The target was a nucleotidyltransferase family protein from Paenibacillus.

Target sequence: MSKPQLSEELEMGLKALLYAHPEIKRLVLFGSRAKGKARNNSDIDLYVDAGEDSLTIREDVADSTGIVPADVIVPEMLDNSPVLREQIEEHGIDLVKYFGYCK

Starting nanobody, numbered sequentially along the chain: QVQLQESGGGLVQAGGSLRLSCAASGTISSLNAMGWYRQAPGKERELVAGIYSRGYTEYADSVKGRFTISRDNAKNTVYLQMNSLKPEDTAVYYCAVFLFRRLIGGSSGLYWGQGTQVTVSS

The two are predicted to dock like this:
């Protein structure tokens, strides 16, 4: 069972995002921080599904990580990207569930 | 730019109570998260309590039932009511706010107060 590599500061920002945007259906941490292989300066890889609002909220998602750069993927970007889809669906950590957030 | 002013720390006997306050000033009308962290000597900083949009709150397990976070939206002030204090609650307590970039014209992220000492004597 993998634990996400998130500081308390990152966790507060991501929780602030979730509570501010109830339209978010999924927020998935993937990449090195989901696999326990991140270094201190690693970017944070996030997938966000807010239905038709997904592209609209990308800036707020990127802002939720503060000075840590974020790569933010939305459903529209998964077409023709089977490796990316696998990283998200098979190896990602669902942050909505991890934080215990209920809508 | 946001400024955070903490107050209410001090020395108290075990079993006593303190109320911490943190006023956020500047461009803060859209703040989505505020909270209290603490750091005891030789330990890592830890979240004590957080308050989020729509009034959601969270607490560290070690303080549940004893501490209450609340917010006065009109004053952009967050409070931490600390009851039944124990010596292990001794720490520097920091107010923190998370701000989104477009609200302050700078970097988004977590902003910190200077800290206030809470000392609980046995």
């Amino acid at each position: 069972m993998s634990k996400p590599q998130l500081s308390e500061e990152l966790e507060m920002g991501l929780k602030a995002l979730l509570y501010a945007h109830p339209e978010i259906k999924r927020l998935v941490l993937f990449g090195s921080r989901a696999k326990g292989k991140a270094r201190n300066n690693s970017d944070i890889d996030l997938y966000v599904d807010a239905g038709e609002d997904s592209l609209t909220i990308r800036e707020d998602v990127a802002d939720s990580t503060g000075i840590v750069p974020a790569d933010v993927i939305v459903p529209e970007m998964l077409d023709n990207s089977p490796v990316l889809r696998e990283q998200i669906e098979e190896h990602g950590i669902d942050l909505v569930k991890y934080f215990g957030y209920c809508k | 730019q946001v400024q955070l002013q903490e107050s209410g720390g001090g020395l108290v006997q075990a079993g006593g109570s303190l109320r911490l306050s943190c006023a956020a000033s500047g461009t803060i009308s859209s703040l989505n998260a505020m909270g209290w962290y603490r750091q005891a000597p030789g330990k890592e900083r830890e979240l004590v309590a957080g308050i989020y949009s729509r009034g959601y709150t969270e607490y560290a397990d070690s303080v549940k039932g004893r501490f209450t976070i609340s917010r006065d939206n009109a004053k952009n002030t967050v409070y931490l009511q600390m009851n039944s204090l124990k010596p292990e609650d001794t720490a520097v307590y920091y107010c923190a706010v998370f701000l989104f970039r477009r609200l302050i014209g700078g970097s988004s992220g977590l902003y910190w107060g200077q800290g206030t000492q809470v000392t609980v004597s046995s």

All structures and changes in binding were computed, not measured.

A quick pass on the nanobody with leucine in place of Phe100, histidine in place of Arg101 and threonine in place of Ser107, all in CDR3, predicted about the same binding. Phe100 had covered the target's Ala16, Leu17, Asp60, Asp63 and Ser64, whereas leucine packed only on Asp63. Histidine gave up arginine's salt bridges to the target's Glu59 and Asp63, and position 107 stayed peripheral. New packing by the nanobody's Leu110 and Trp112 on the target's Glu8 may have offset these losses. The starting design was kept.

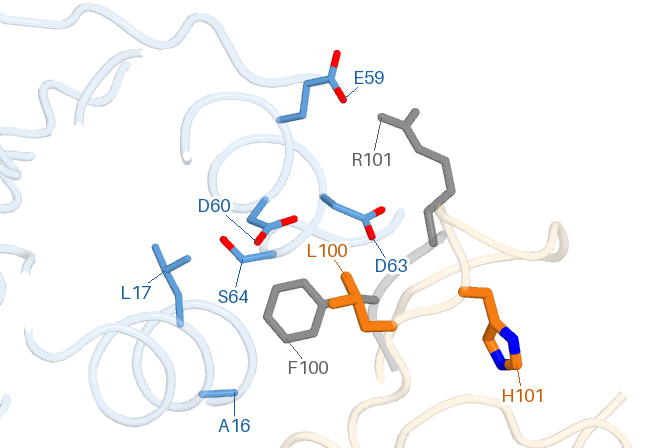
Leucine in place of Phe100 and histidine in place of Arg101, with old side chains gray, new ones orange and the target's Ala16, Leu17, Glu59, Asp60, Asp63 and Ser64 blue. Dashes in these pictures mark polar contacts in a single prediction; a bond that most other predictions lack is treated as absent in the text.

When asparagine in place of Tyr52, glutamine in place of Ser53 and histidine in place of Leu110 were introduced, the predicted complex was far weaker, with no reliable placement of the nanobody. In CDR2, Tyr52 had lain across the target's helical Lys15, Ala16 and Tyr19, with Ser53 also against Tyr19. Leu110 had packed on the target's Glu9 and Met12. Stripping nonpolar cover from this helix was a plausible cause.

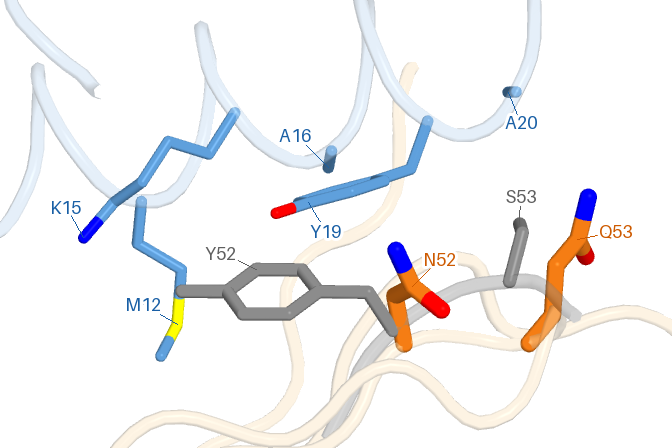
Asparagine in place of Tyr52 and glutamine in place of Ser53, overlaid on the earlier pose beside the target's Lys15, Ala16 and Tyr19.

For the variant with aspartate in place of Glu58, arginine in place of Phe98 and alanine in place of Leu99, predicted binding deteriorated sharply. Aspartate kept the salt bridge to the target's Lys15, and position 99 made no consistent contact either way. Arginine still packed on the target's Gly13 and Ser64, but put a charge where a nonpolar ring had sat, probably at a cost. The nanobody's Tyr37 and Leu110 also lost some packing.

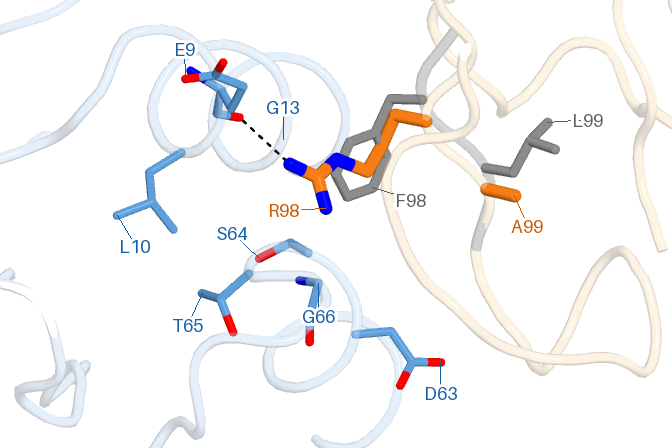
Arginine in place of Phe98 and alanine in place of Leu99, near the target's Gly13, Asp63 and Ser64.

When aspartate in place of Glu58, serine in place of Ile104 and glycine in place of Ser108 were modeled, the complex was stabilized. The shorter acid at 58 again paired with the target's Lys15, and position 104 stayed off the interface. Glycine gave up serine's packing and backbone hydrogen bond at the target's Asp63. Meanwhile, the nanobody's Ser53 traded packing for hydrogen bonds to the backbone of the target's Tyr19 and Ala20. No single mutation could be credited, and all three were carried into the best design so far.

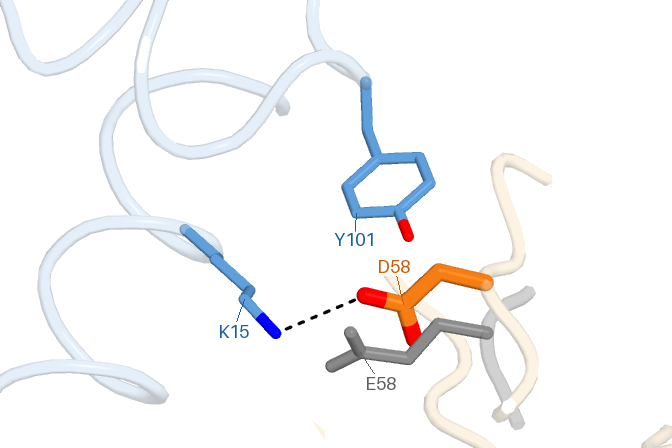
Aspartate in place of Glu58, with the target's Lys15 and Tyr101.

A quick pass on aspartate in place of Asn32, leucine in place of Gly106 and proline in place of Ser107 predicted better binding. None of these CDR1 and CDR3 positions held a consistent contact before or after. Elsewhere, the nanobody's Tyr37 gained packing on the target's Glu9 and Tyr52 on its Met12, while Ser53 reverted from hydrogen bonding to packing. Proline may have stiffened CDR3, but the contacts did not explain the gain. This variant became the best design so far, with all six mutations carried forward.

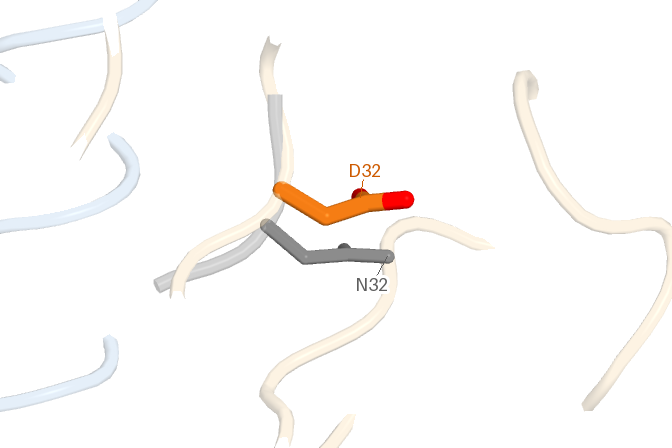
Aspartate in place of Asn32, with no target residue near enough to draw.

When aspartate in place of Ser53, lysine in place of Arg54 and tyrosine in place of Phe100 were introduced, the modeled complex was much weaker. Position 53 lost its packing on the target's Tyr19. Arg54 had packed on the target's Pro22 and hydrogen-bonded to its Tyr101 and Tyr19 backbone, while lysine, lacking arginine's broad guanidinium group, only grazed that area. Tyrosine at 100 gained a hydrogen bond to the backbone of the target's Leu17 but left Asp60. The loosened CDR2 grip seemed the likelier problem.

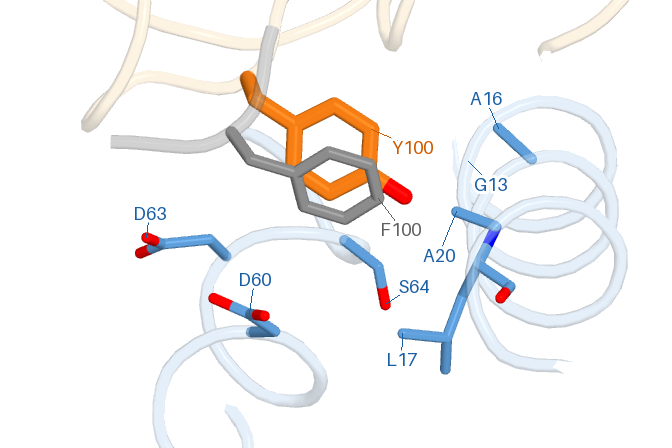
Tyrosine in place of Phe100, among the target's Ala16, Leu17, Asp60, Asp63 and Ser64.

For the variant with isoleucine in place of Leu31, glutamine in place of Tyr52 and glycine in place of Phe98, predicted binding fell steeply and no dependable pose emerged. Leu31 had only brushed the target. The two rings, however, had together covered its Met12, Gly13, Lys15, Ala16, Tyr19 and Ser64. A flexible amide and a residue with no side chain probably could not replace that surface.

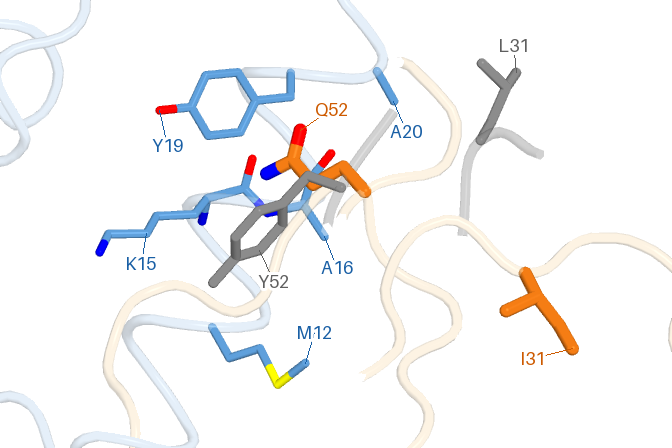
Glutamine in place of Tyr52 and isoleucine in place of Leu31, overlaid on the earlier pose near the target's Met12, Ala16 and Tyr19.

When arginine in place of Tyr52, methionine in place of Arg102 and glutamine in place of Leu110 were modeled, the complex was severely destabilized, leaving its geometry uncertain. Arginine at 52 would have brought a positive charge beside the target's Lys15. Methionine could not keep the salt bridge to the target's Asp60, and glutamine replaced a leucine that had packed on its Glu9. Any of these could have contributed.

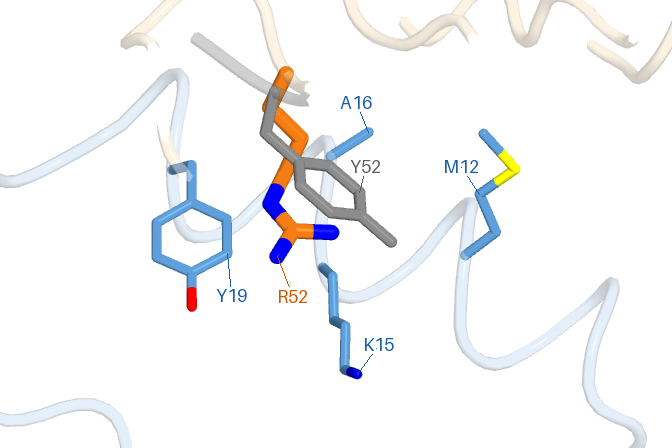
Arginine in place of Tyr52, overlaid on the earlier pose with the target's Met12, Lys15, Ala16 and Tyr19.

A quick pass on phenylalanine in place of Tyr52, isoleucine in place of Ser53 and serine in place of Phe98 predicted much poorer binding, without a trustworthy pose. Position 52 kept its ring and lost only a hydroxyl. Isoleucine added branched bulk beside the target's Tyr19, and serine removed the ring over its Gly13, Ala16 and Ser64. An aromatic residue at 52 was apparently not enough alongside those changes.

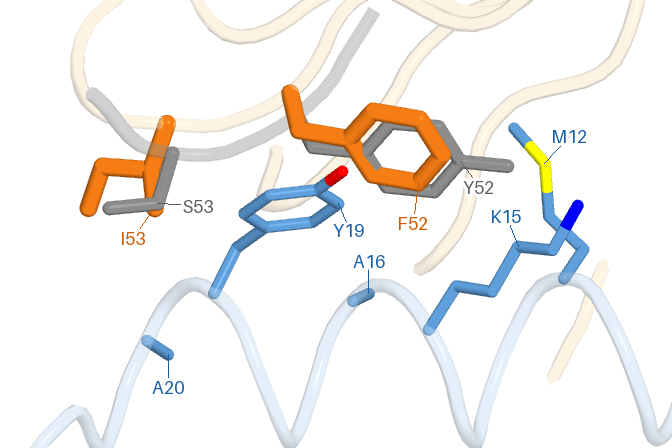
Phenylalanine in place of Tyr52 and isoleucine in place of Ser53, near the target's Lys15, Ala16 and Tyr19.

When methionine in place of Gly35, methionine in place of Tyr56 and lysine in place of Gly108 were introduced, the predicted complex was far weaker and could not be placed with confidence. Tyr56 had packed on the target's Tyr19, so an aromatic pairing was removed. Gly35 had just touched the target's Met12, and Gly108 its Asp63 and Gly66. Long side chains there may have disturbed the fit.

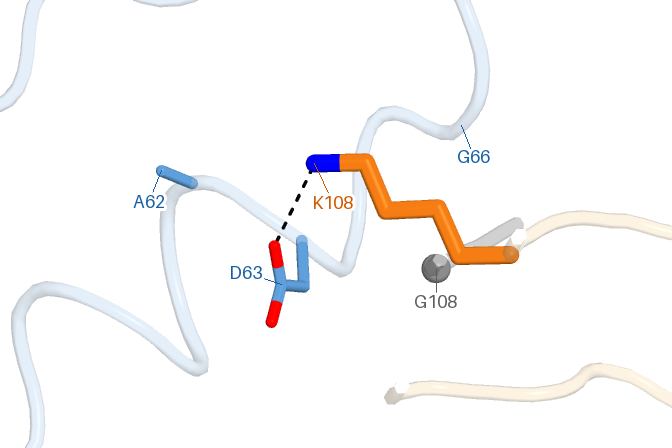
Lysine in place of Gly108, beside the target's Ala62, Asp63 and Gly66.

For the variant with proline in place of Ala33, leucine in place of Phe100 and serine in place of Gly108, computed binding deteriorated badly, with no settled pose. Ala33 had lightly touched the target's Met12 and Ala16, and serine at 108 restored the starting residue. Leucine offered less surface than phenylalanine for the target's Ala16, Leu17 and Asp60. It had been tolerated in the first step, so any cost probably depended on the accompanying mutations.

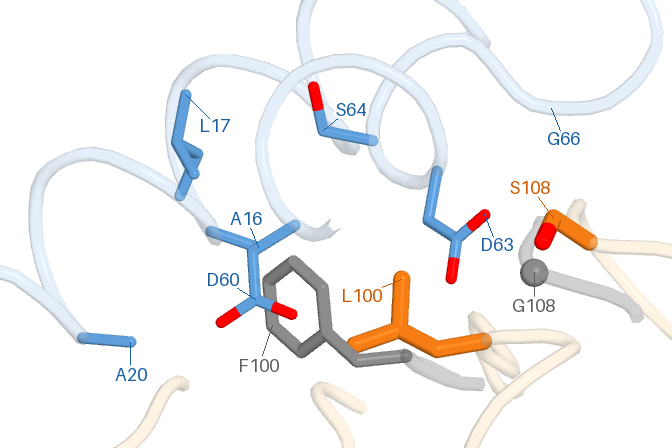
Leucine in place of Phe100 and serine in place of Gly108, with the target's Ala16, Leu17, Asp60, Asp63 and Gly66.

When glutamine in place of Tyr52, glycine in place of Tyr56 and leucine in place of Phe100 were modeled, the complex was greatly destabilized and its arrangement was unresolved. Three interface rings went at once, including both that had packed on the target's Tyr19. The loss of so much flat contact surface probably mattered, though the individual shares were unknown.

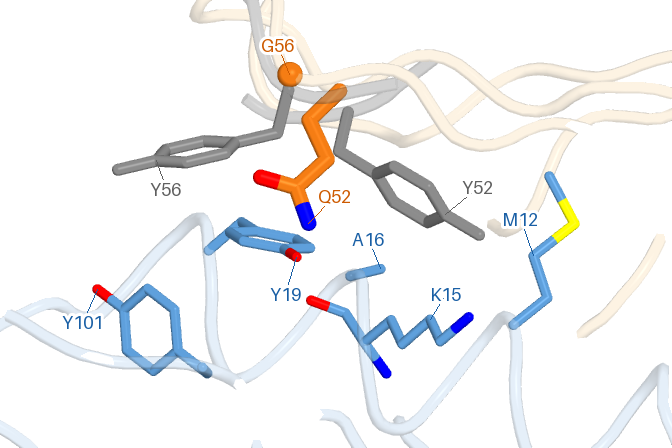
Glutamine in place of Tyr52 and glycine in place of Tyr56, overlaid on the earlier pose near the target's Lys15, Ala16 and Tyr19.

A quick pass on asparagine in place of Asp58, leucine in place of Phe98 and isoleucine in place of Phe100 predicted a large loss of binding and yielded no credible pose. Asparagine removed the charge that had paired with the target's Lys15. Both CDR3 replacements stayed hydrophobic, but their branched shapes may have fitted less well than flat rings around the target's small Gly13 and Ala16.

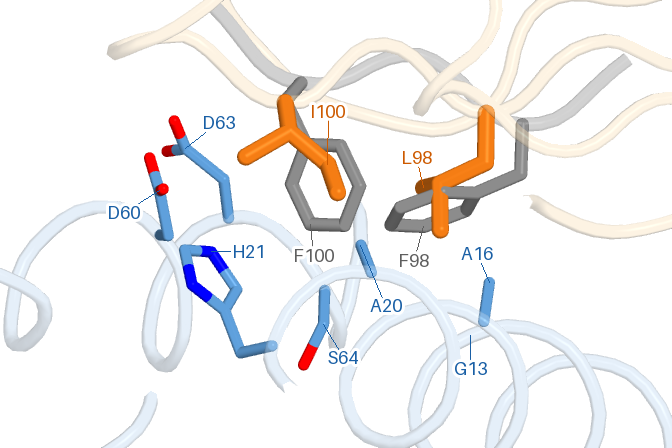
Isoleucine in place of Phe100 and leucine in place of Phe98, near the target's Gly13, Ala16, Asp60 and Ser64.

When proline in place of Ala33, glycine in place of Leu103 and serine in place of Gly108 were introduced, the predicted complex was weaker. Proline packed on the target's Met12 and Ala16, serine hydrogen-bonded to the backbone of its Asp63 and Gly66, and position 103 remained out of contact. Against those gains, the nanobody's Tyr37, Ser53 and Phe98 each lost some packing. Local contacts did not explain the decline, though glycine might have loosened CDR3.

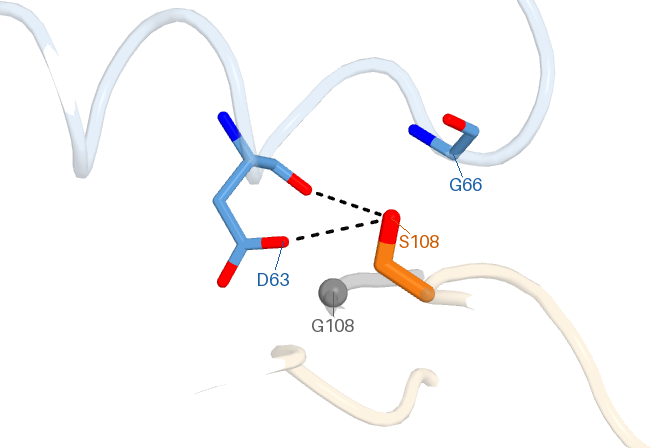
Serine in place of Gly108, with the target's Asp63 and Gly66.

For the variant with tryptophan in place of Gly35, glutamine in place of Asp58 and alanine in place of Phe98, predicted binding deteriorated. Alanine hardly reached the target, but tryptophan packed on its Met12 and Ala16, perhaps partly replacing the missing ring. Glutamine reduced the salt bridge with the target's Lys15 to a hydrogen bond. The nanobody's Leu47 also lost its backbone hydrogen bond to the target's Glu8, though Arg45 gained a salt bridge there.

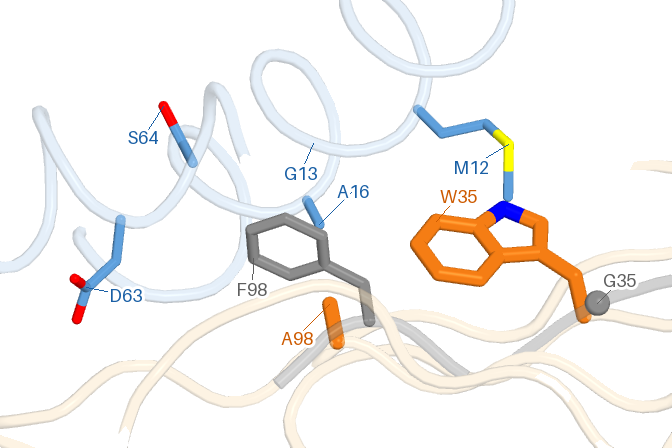
Alanine in place of Phe98 and tryptophan in place of Gly35, near the target's Met12, Gly13, Ala16 and Ser64.

When glutamine in place of Phe98, tryptophan in place of Arg102 and asparagine in place of Gly108 were modeled, the complex was strongly destabilized, with no clear binding position. Glutamine put a polar group where the ring had covered the target's Gly13 and Ala16, and tryptophan could not form the salt bridge to its Asp60. Both seemed likelier causes than the change at peripheral position 108.

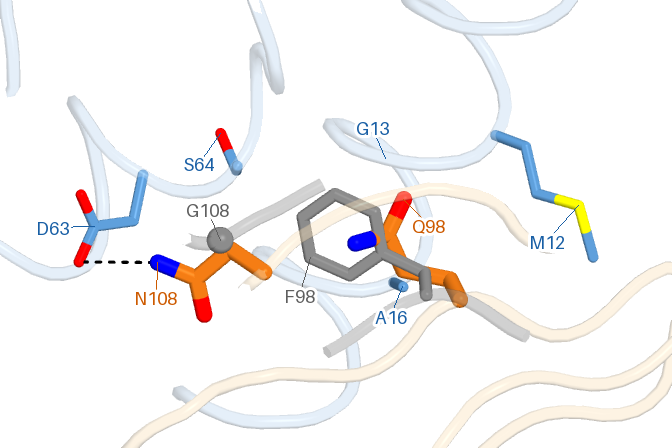
Glutamine in place of Phe98 and asparagine in place of Gly108, near the target's Gly13, Ala16, Asp63 and Ser64.

A quick pass on tryptophan in place of Ala33, glutamine in place of Gly108 and arginine in place of Gly109 predicted far worse binding. Tryptophan packed on the target's Met12, and arginine reached its Glu9, Gly66 and Ser64 backbone, while glutamine found no lasting partner. The nanobody shifted, losing Tyr37's packing on the target's Glu9 and Met12 and Leu47's hydrogen bond to Glu8. The added bulk probably displaced these framework contacts.

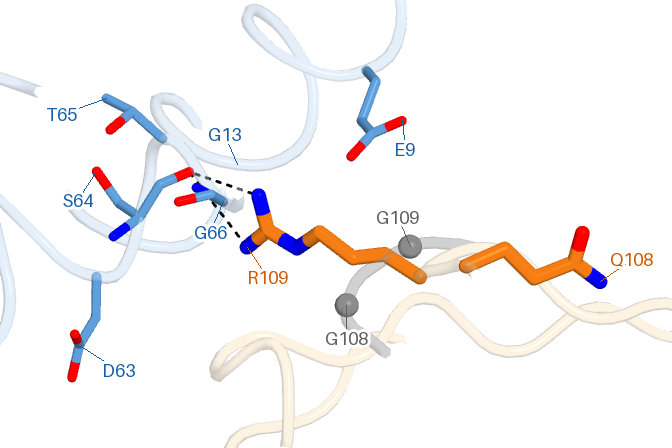
Arginine in place of Gly109 and glutamine in place of Gly108, with the earlier nanobody overlaid on the new pose near the target's Glu9, Ser64 and Gly66.

When glutamate in place of Asp58, glycine in place of Leu99 and tyrosine in place of Leu103 were introduced, the computed complex was weaker. Glutamate kept the salt bridge to the target's Lys15, and tyrosine newly packed on its His21 and Asp60, hydrogen-bonding to the latter. The nanobody's Tyr37 and Tyr52 each lost some packing. Position 99 had no consistent target contact, but glycine between the two phenylalanines may have made the loop too flexible.

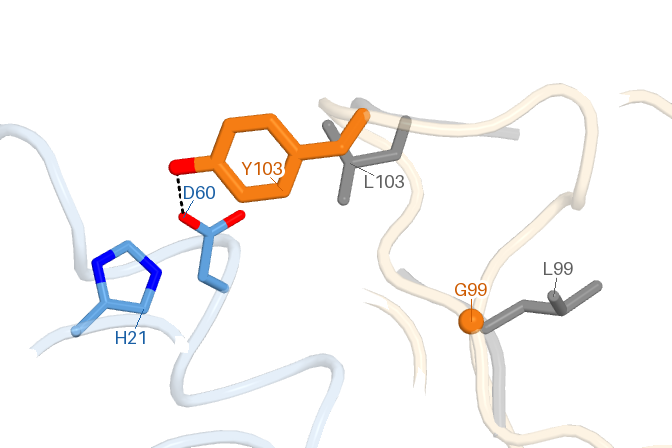
Tyrosine in place of Leu103 and glycine in place of Leu99, with the target's His21 and Asp60.

The best design overall came from the fifth step and carried Asp32, Asp58, Ser104, Leu106, Pro107 and Gly108. It was predicted to bind far better than the starting nanobody, although confidence in its interface was only moderate.

Final sequence: QVQLQESGGGLVQAGGSLRLSCAASGTISSLDAMGWYRQAPGKERELVAGIYSRGYTDYADSVKGRFTISRDNAKNTVYLQMNSLKPEDTAVYYCAVFLFRRLSGLPGGLYWGQGTQVTVSS

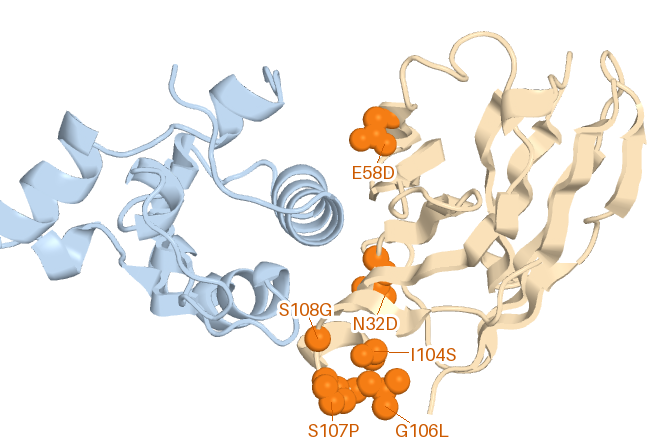
The whole final complex, with the target pale blue, the nanobody pale orange and side chains that differ from the start as orange spheres.

The predictions favored aromatic cover for the target's helix from Met12 to Tyr19: the nanobody's Tyr52 and Tyr56 around Tyr19, Phe98 over Gly13 and Ala16, and Phe100 spanning Ala16, Leu17 and Asp60. Every variant that changed 52 or 98 was predicted to bind worse, though always with other mutations present. Leucine at 100 was tolerated in just one combination.

Around that core, the models favored a small serine at 53, arginine at 54 for hydrogen bonds to the target's Tyr19 backbone and Tyr101, an acid at 58 facing its Lys15, and arginine at 102 facing its Asp60. The nanobody's Tyr37, Leu47, Leu110 and Trp112 held the target's Glu8, Glu9 and Met12 region. The predicted gains came from combinations that spared the aromatic core and mostly altered loop positions with little direct contact. The predictions argued against shrinking or charging the core rings, adding bulk at 33, 35, 108 or 109, and accepting new peripheral contacts at the expense of established packing.